# Side-chain replacements in a minibinder against a bacterial PIN domain

The site on this bacterial PIN domain-containing protein posed a problem of mixed chemistry. Its helices presented aromatic and aliphatic side chains bordered by charged ones, so a binder had to cover a nonpolar surface while accommodating a polar rim.

Target sequence: MKRIYLDSNILIAHYSLDRVEEAKKKIVENALAVFAELKDIQLCTSMWAVTEMVNILVSRKKIDRGAVAEIESQLVSERRLKNLKIHFVEVSPQKDYDFAEFFYHVKQGILKYHSGVGDVIHSVIMKNNSIAYILTFDEKDDFKQIPDLTVLHPKDIKIDE

Starting design, an 86-residue minibinder: MSEEELNKEIIEELKEIVDILIKRAKERGRNEDTIEKFEELREKLDNGDPTDPGSLWEIFIEVILVFNNGDYDDDDDDDDDLRRLH

Predicted starting complex, target first:
Amino acid sequence: MKRIYLDSNILIAHYSLDRVEEAKKKIVENALAVFAELKDIQLCTSMWAVTEMVNILVSRKKIDRGAVAEIESQLVSERRLKNLKIHFVEVSPQKDYDFAEFFYHVKQGILKYHSGVGDVIHSVIMKNNSIAYILTFDEKDDFKQIPDLTVLHPKDIKIDE
Amino acid sequence: MSEEELNKEIIEELKEIVDILIKRAKERGRNEDTIEKFEELREKLDNGDPTDPGSLWEIFIEVILVFNNGDYDDDDDDDDDLRRLH
């Protein structure tokens, strides 16, 4: 089972009604169509990615808060992108995972890597869940400098992988 | 470990994260309103307000989102001058 974590910019591109994002939306739709034909793939994300999506849609793209709330509600309740099931992972699979431990790992990542703070948070969640693959448009060195992560760009998702 | 002791550890780690982000925001020349908001949240943590995990999580989320929103204009290194040299 190859578990692939969806960065918030994948969610944003999928739900975008913005003409600027239309090209990214098509790229994501094509990648999802490829994943639908592949076996042993599990698409994952987290409430952190959803929170980041909501913030970007409201604060950067200035989309009406009611419309964004509807997108969020649909994603969280249906847990699908198109016809593909999305598995929401917790910060850790351990029920007793301590927030102090989470914040410690985030702090260490922030100090060690020059990646964005949101990307560090994704990486901590991924590591805690044993997820090594991230699907993201942000192929800049933000994720590449984090060890044991493989960055997949949606334009590179092909049937003959 | 008691609930009070666990919450204290959460608060200390969160304080350290906020301190790192304040330093970075100042180094990046973020506007004064952003810095003041971080310092306000930092002072609340010093005063033990709040101490429950749910409220501490909300402070964490707010700090991170405020910091990320400050990256809109010029602190996203995706379009940095260093890239134009390549």
């Amino acid at each position: 089972m190859k578990r692939i974590y969806l960065d918030s910019n994948i969610l944003i591109a999928h739900y975008s009604l913005d003409r600027v994002e239309e090209a990214k939306k098509k790229i994501v739709e094509n990648a999802l169509a490829v994943f639908a034909e592949l076996k042993d793939i599990q698409l994952c994300t987290s409430m952190w990615a959803v929170t980041e999506m909501v913030n970007i849609l409201v604060s950067r793209k200035k989309i009406d808060r009611g419309a964004v709330a509807e997108i969020e509600s649909q994603l969280v309740s249906e847990r699908r992108l198109k016809n593909l099931k999305i598995h929401f992972v917790e910060v850790s699979p351990q029920k007793d995972y301590d927030f102090a431990e989470f914040f410690y790992h985030v702090k260490q990542g922030i100090l060690k890597y020059h990646s964005g703070v949101g990307d560090v948070i994704h990486s901590v969640i991924m590591k805690n869940n044993s997820i090594a693959y991230i699907l993201t448009f942000d192929e800049k060195d933000d994720f590449k400098q984090i060890p044991d992560l493989t960055v997949l760009h949606p334009k590179d998702i092909k049937i003959d992988e | 470990m008691s609930e009070e002791e666990l919450n204290k550890e959460i608060i200390e780690e969160l304080k350290e994260i906020v301190d790192i982000l304040i330093k970075r925001a100042k180094e990046r020349g973020r506007n004064e309103d952003t810095i003041e908001k971080f310092e306000e949240l930092r002072e609340k943590l010093d005063n033990g307000d709040p101490t429950d995990p749910g409220s501490l999580w909300e402070i964490f989320i707010e700090v991170i989102l405020v910091f990320n929103n400050g990256d809109y204009d010029d602190d996203d290194d995706d379009d940095d001058d260093l890239r134009r040299l390549h």

Every structure and every effect on binding described here was a computational prediction, and none was measured.

The starting design engaged the target mainly through helices 1 and 3, which met around the target's F99, F102 and F103. Each step made one replacement in the best design so far and was compared with that design.

## 1. E13->P

Predicted binding dropped sharply with E13->P. In helix 1, the binder's E13 had rested against the target's F103 and Y104 and formed a salt bridge with K107. With proline, the binder could not be placed reliably. Proline lacks both the charge and the backbone NH needed within a helix, so either loss may have contributed. The replacement was discarded.

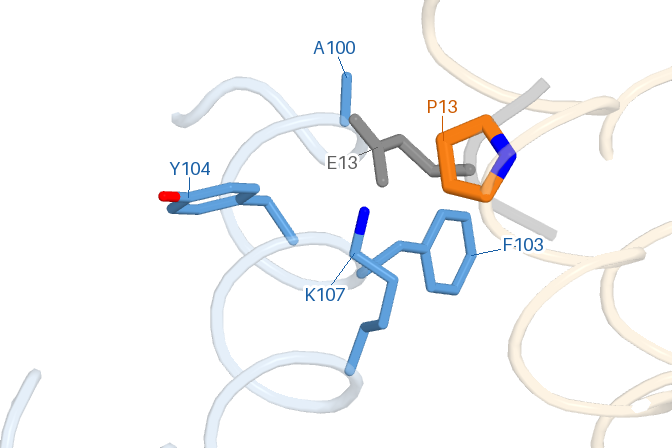
E13->P is shown near the target's A100, F103, Y104 and K107, with the old side chain gray, the new one orange and target residues blue. Dashes in these pictures mark polar contacts in a single prediction; only those that persist from model to model count as bonds in the text.

## 2. F60->Y

The computed consequence of F60->Y for complex formation was a large loss. The binder's F60, in helix 3, had sat among the target's F102, F103, V106 and I121, whereas the tyrosine variant had no dependable binding position. This nonpolar pocket probably offered the added hydroxyl neither room nor a hydrogen-bond partner. Phenylalanine stayed.

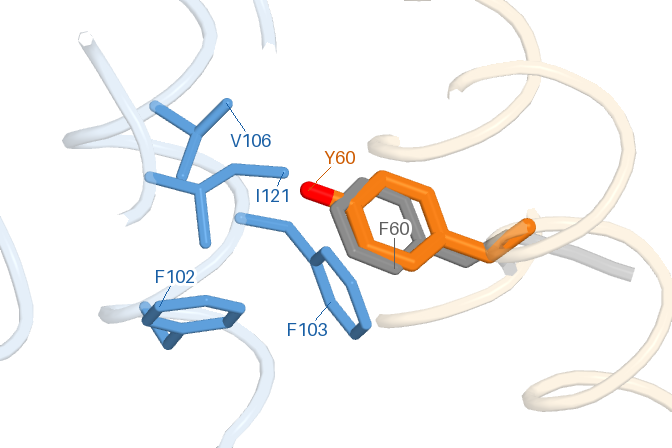
F60->Y is shown with the target's F102, F103, V106 and I121.

## 3. I17->M

The I17->M variant was expected to bind far more weakly than the best design so far. I17, in binder helix 1, had contacted the target's F103, V106 and K107, and its replacement left the complex poorly defined. Methionine is also hydrophobic but is longer and more flexible, which suggested that the compact, branched shape of isoleucine mattered. I17 was retained.

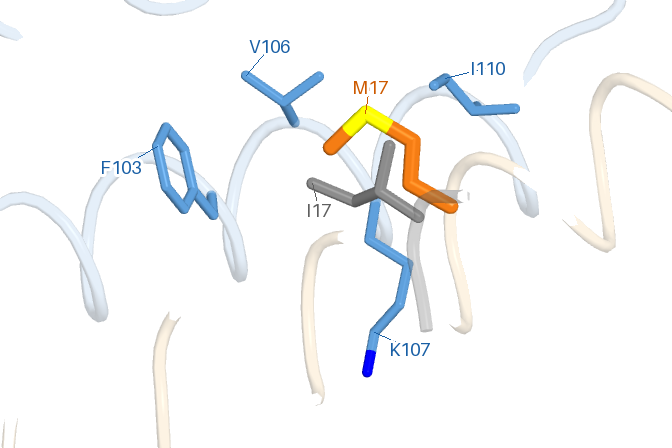
I17->M is shown with the target's F103, V106, K107 and I110.

## 4. L21->Y

Introducing L21->Y made modelled binding much weaker. The binder's L21, in helix 1, had only grazed the target's V117, yet with tyrosine no trustworthy arrangement of the complex emerged. That light contact did not explain so large an effect, although the bulky ring may have crowded the interface or the binder's own helices. Leucine was kept.

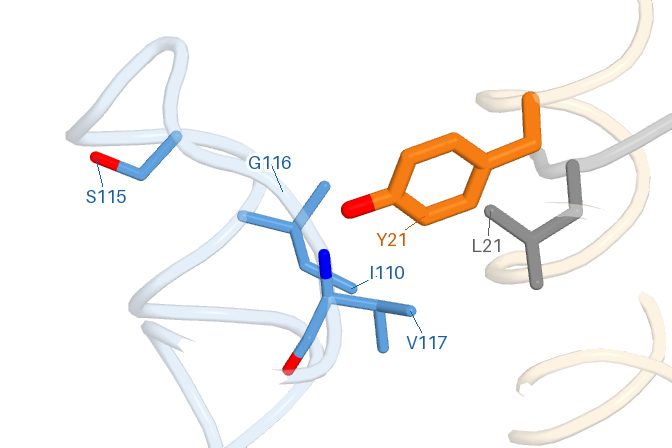
L21->Y is shown with the target's I110, S115, G116 and V117.

## 5. I10->L

For I10->L, predicted binding deteriorated greatly. I10, in binder helix 1, had lain against the target's F99, A100 and F103, but the leucine variant could not be positioned with confidence. Leucine has the same volume but branches farther from the backbone, and may have put bulk where the target left little space. The starting design remained the best design so far.

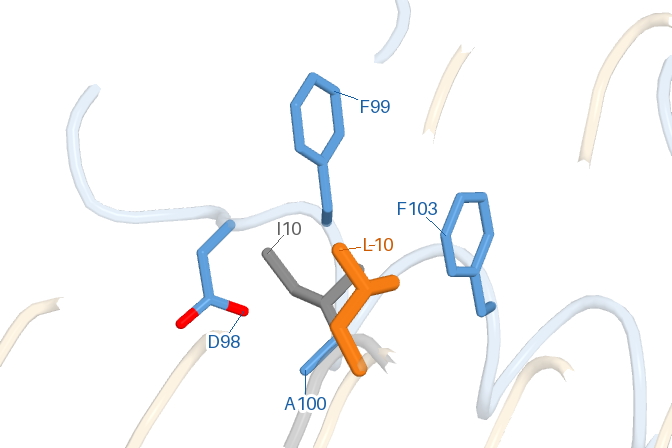
I10->L is shown with the target's D98, F99, A100 and F103.

## 6. L6->K

Computed binding rose with L6->K. L6, early in binder helix 1, had brushed the target's D98. Lysine made no persistent target contact in this model, and the binder shifted its position. A positive charge might suit the neighborhood of an aspartate, but no salt bridge appeared, and the contacts left the gain unexplained. The K6 variant became the best design so far.

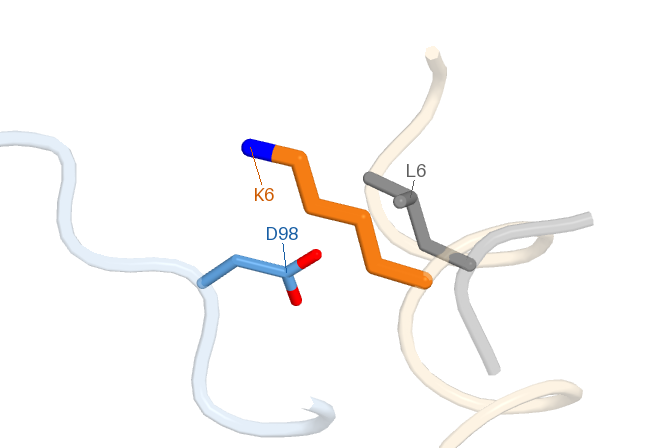
L6->K is shown with the target's D98.

## 7. I10->A

I10->A brought a predicted gain in complex formation. Although smaller, the binder's A10 contacted the same target residues as isoleucine had: F99, A100 and F103. Elsewhere, binder I17 regained contact with target V106 and binder P53 with target F99, while binder W57 exchanged target F103 for V91.

Together with the leucine result, this suggested a tight spot where a methyl group sufficed and let neighboring side chains settle, although leucine had been tried without K6. The design carrying L6->K/I10->A was taken forward.

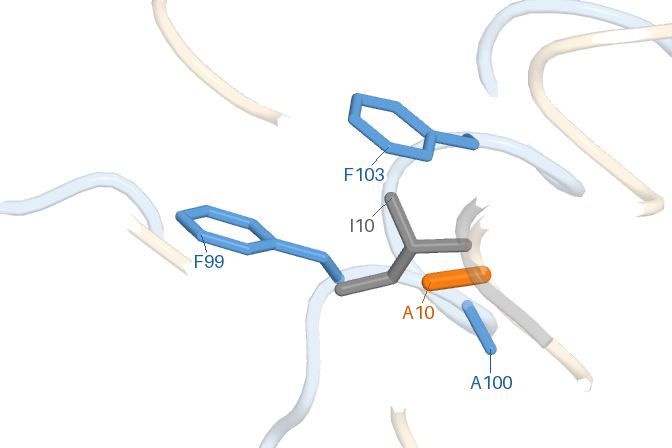
I10->A is shown with the target's F99, A100 and F103.

## 8. R83->D

The R83->D variant was expected to bind about as well as the best design so far. In the starting design, R83 of binder helix 4 had been near the target's like-charged K140, but by this step it had no lasting target contact. Aspartate made none either, although the binder moved. The charge reversal apparently had little to act on and was not adopted.

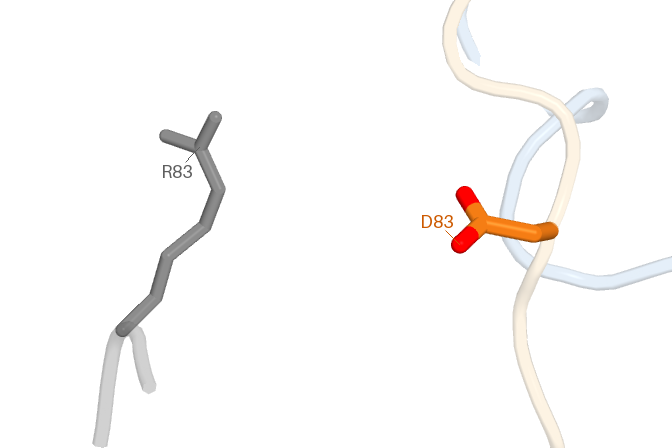
R83->D is shown with the old binder laid onto the new pose and no target residue close enough to be drawn.

## 9. F67->L

Introducing F67->L weakened modelled binding severely. In binder helix 3, leucine still touched the target's V117, as phenylalanine had, but the binder shifted. Its W57 lost target V91, its F60 lost V106 and its I61 lost W48, while its L56 gained F103. The larger ring may therefore have held the helix in a position that supported contacts along its length. F67 was retained.

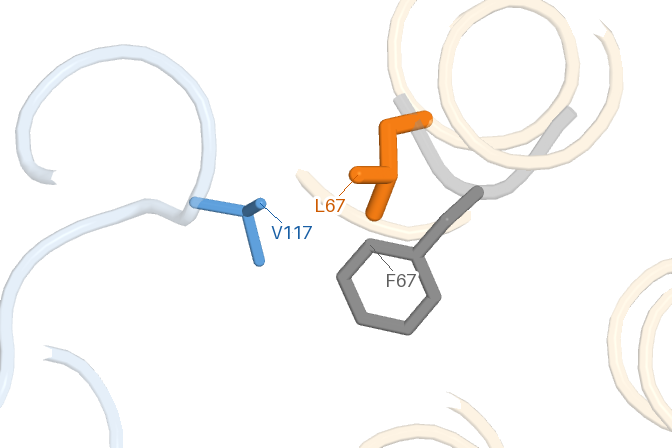
F67->L is shown with the target's V117.

## 10. F60->R

With F60->R, predicted binding deteriorated sharply. Arginine gave up the pocket formed by the target's F102, F103, V106 and I121 and lay against F99 instead. The binder moved, gaining contacts from its L21, I64 and N68 to the target's V117, T51 and E52, respectively. It lost those from its A10, P53 and W57 to the target's F103, F99 and V91.

As with tyrosine, the likely difficulty was a larger, more polar side chain at a nonpolar pocket. The replacement was rejected.

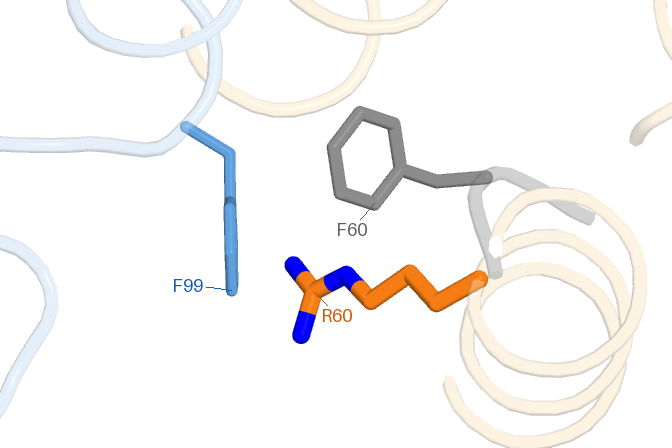
F60->R is shown with the target's F99, with the old binder laid onto the new pose.

## 11. E9->A

Computed binding stayed roughly level with E9->A. E9, in binder helix 1, had been near the target's like-charged D98 in the starting design, but now only skimmed A100, as did alanine. There was probably little repulsion left to relieve, and E9 stayed.

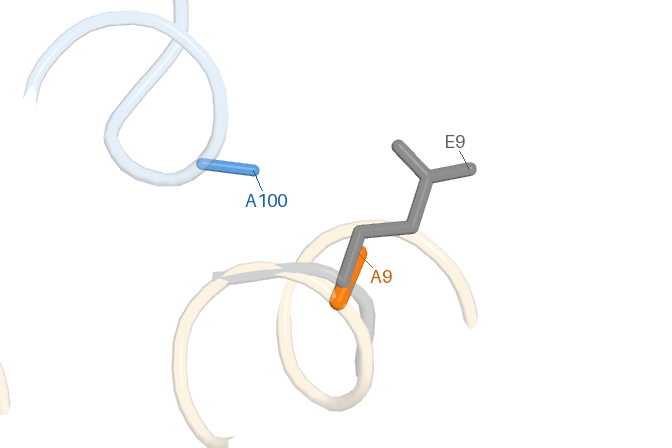
E9->A is shown with the target's A100.

## 12. D76->E

D76->E made no clear difference to predicted complex formation. Neither aspartate nor glutamate at this binder loop position held a consistent target contact, although the binder's placement changed. Lengthening an acidic side chain away from the interface seemed to matter little, and D76 was kept.

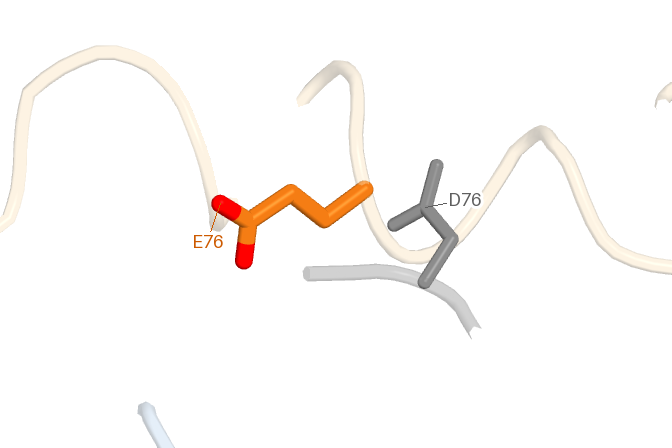
D76->E is shown with the old binder laid onto the new pose and no target residue near enough to be drawn.

## 13. E16->D

The E16->D variant was expected to bind on par with the best design so far. Both acids, in binder helix 1, lay against the target's K107 and formed a salt bridge with it. The flexible lysine could presumably accommodate the shorter partner. E16 remained in place.

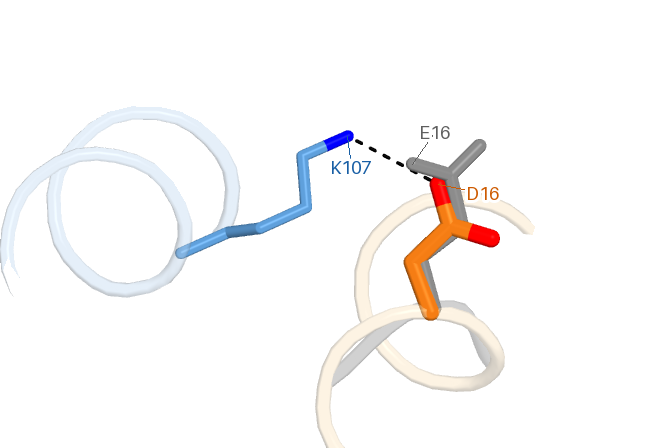
E16->D is shown with the target's K107.

## 14. L56->M

Introducing L56->M left modelled binding about the same. L56, in binder helix 3, had made only glancing contact with the target's F103. Methionine reached both F99 and F103, and binder W57 regained F103. These added nonpolar contacts brought no clear benefit, perhaps because other binder residues already covered both rings. The replacement was not carried forward.

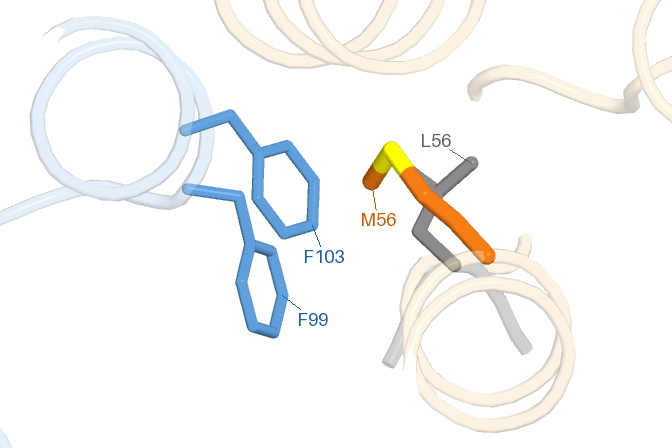
L56->M is shown with the target's F99 and F103.

## 15. N68->T

For N68->T, predicted binding was essentially unchanged. N68, in binder helix 3, had been in marginal contact with the target's W48, E52, V117 and G118. Threonine kept no stable contact, and the binder shifted, suggesting that those light contacts had contributed little. Asparagine was retained.

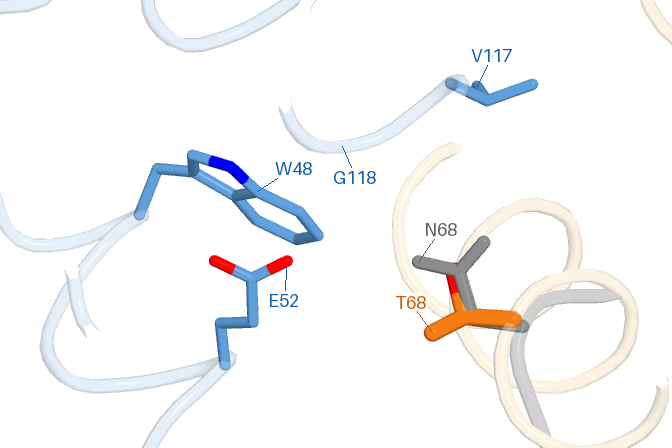
N68->T is shown with the target's W48, E52, V117 and G118.

## 16. K6->L

Computed binding held about level with K6->L, which restored the original residue. In the best design so far, the binder's K6 rested against the target's D98, whereas leucine only brushed A100. The advantage of lysine seen in step 6 was thus not evident once A10 was present, which argued against an essential charge interaction. K6 was kept.

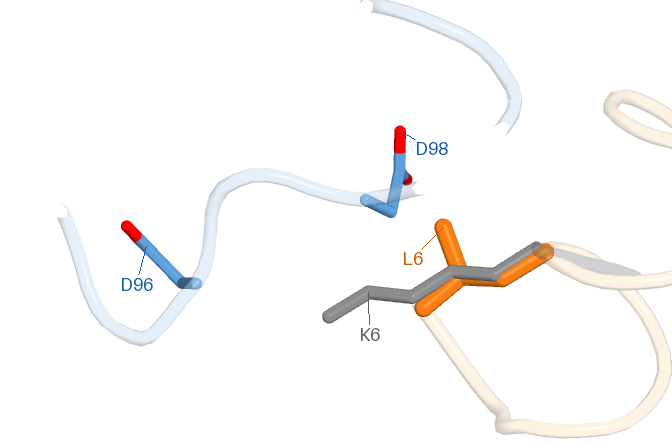
K6->L is shown with the target's D96 and D98.

## The final design and the target's preferences

The best design overall carried L6->K/I10->A. Its interface was modelled with confidence, and it was predicted to bind far better than the starting design.

Final sequence: MSEEEKNKEAIEELKEIVDILIKRAKERGRNEDTIEKFEELREKLDNGDPTDPGSLWEIFIEVILVFNNGDYDDDDDDDDDLRRLH

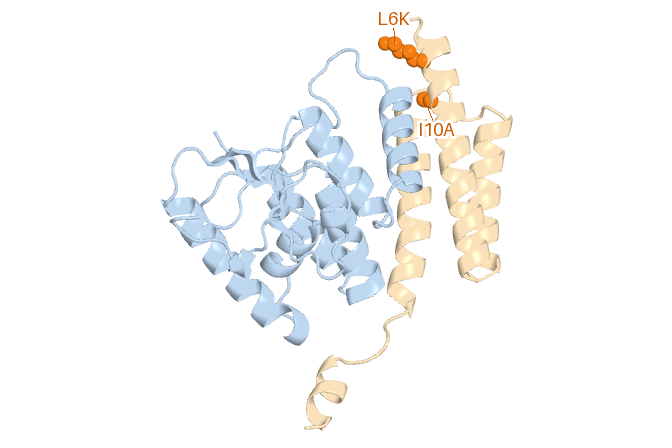
The final complex is shown with the target pale blue, the binder pale orange and the side chains that differ from the start as orange spheres.

The predictions favored a closely fitted nonpolar core. On the binder, this meant phenylalanine at 60 in the target's F102, F103, V106 and I121 pocket, isoleucine at 17 against F103 and V106, phenylalanine at 67 beside V117, and a small alanine at 10 against F99, A100 and F103. The binder's W57, I61, I64 and L65 extended this surface toward the target's V91 and W48, but were never replaced.

At the rim, the models retained acidic binder residues at 13 and 16 opposite the target's K107, with either acid serving at 16. Binder positions 9, 56, 68, 76 and 83 tolerated the replacements tried, as did position 6 once A10 was present. The predictions argued against proline at 13, larger polar side chains at 60 and tyrosine at 21. They also disfavored leucine at 10 or 67 and methionine at 17, where hydrophobicity alone appeared insufficient without the matching shape.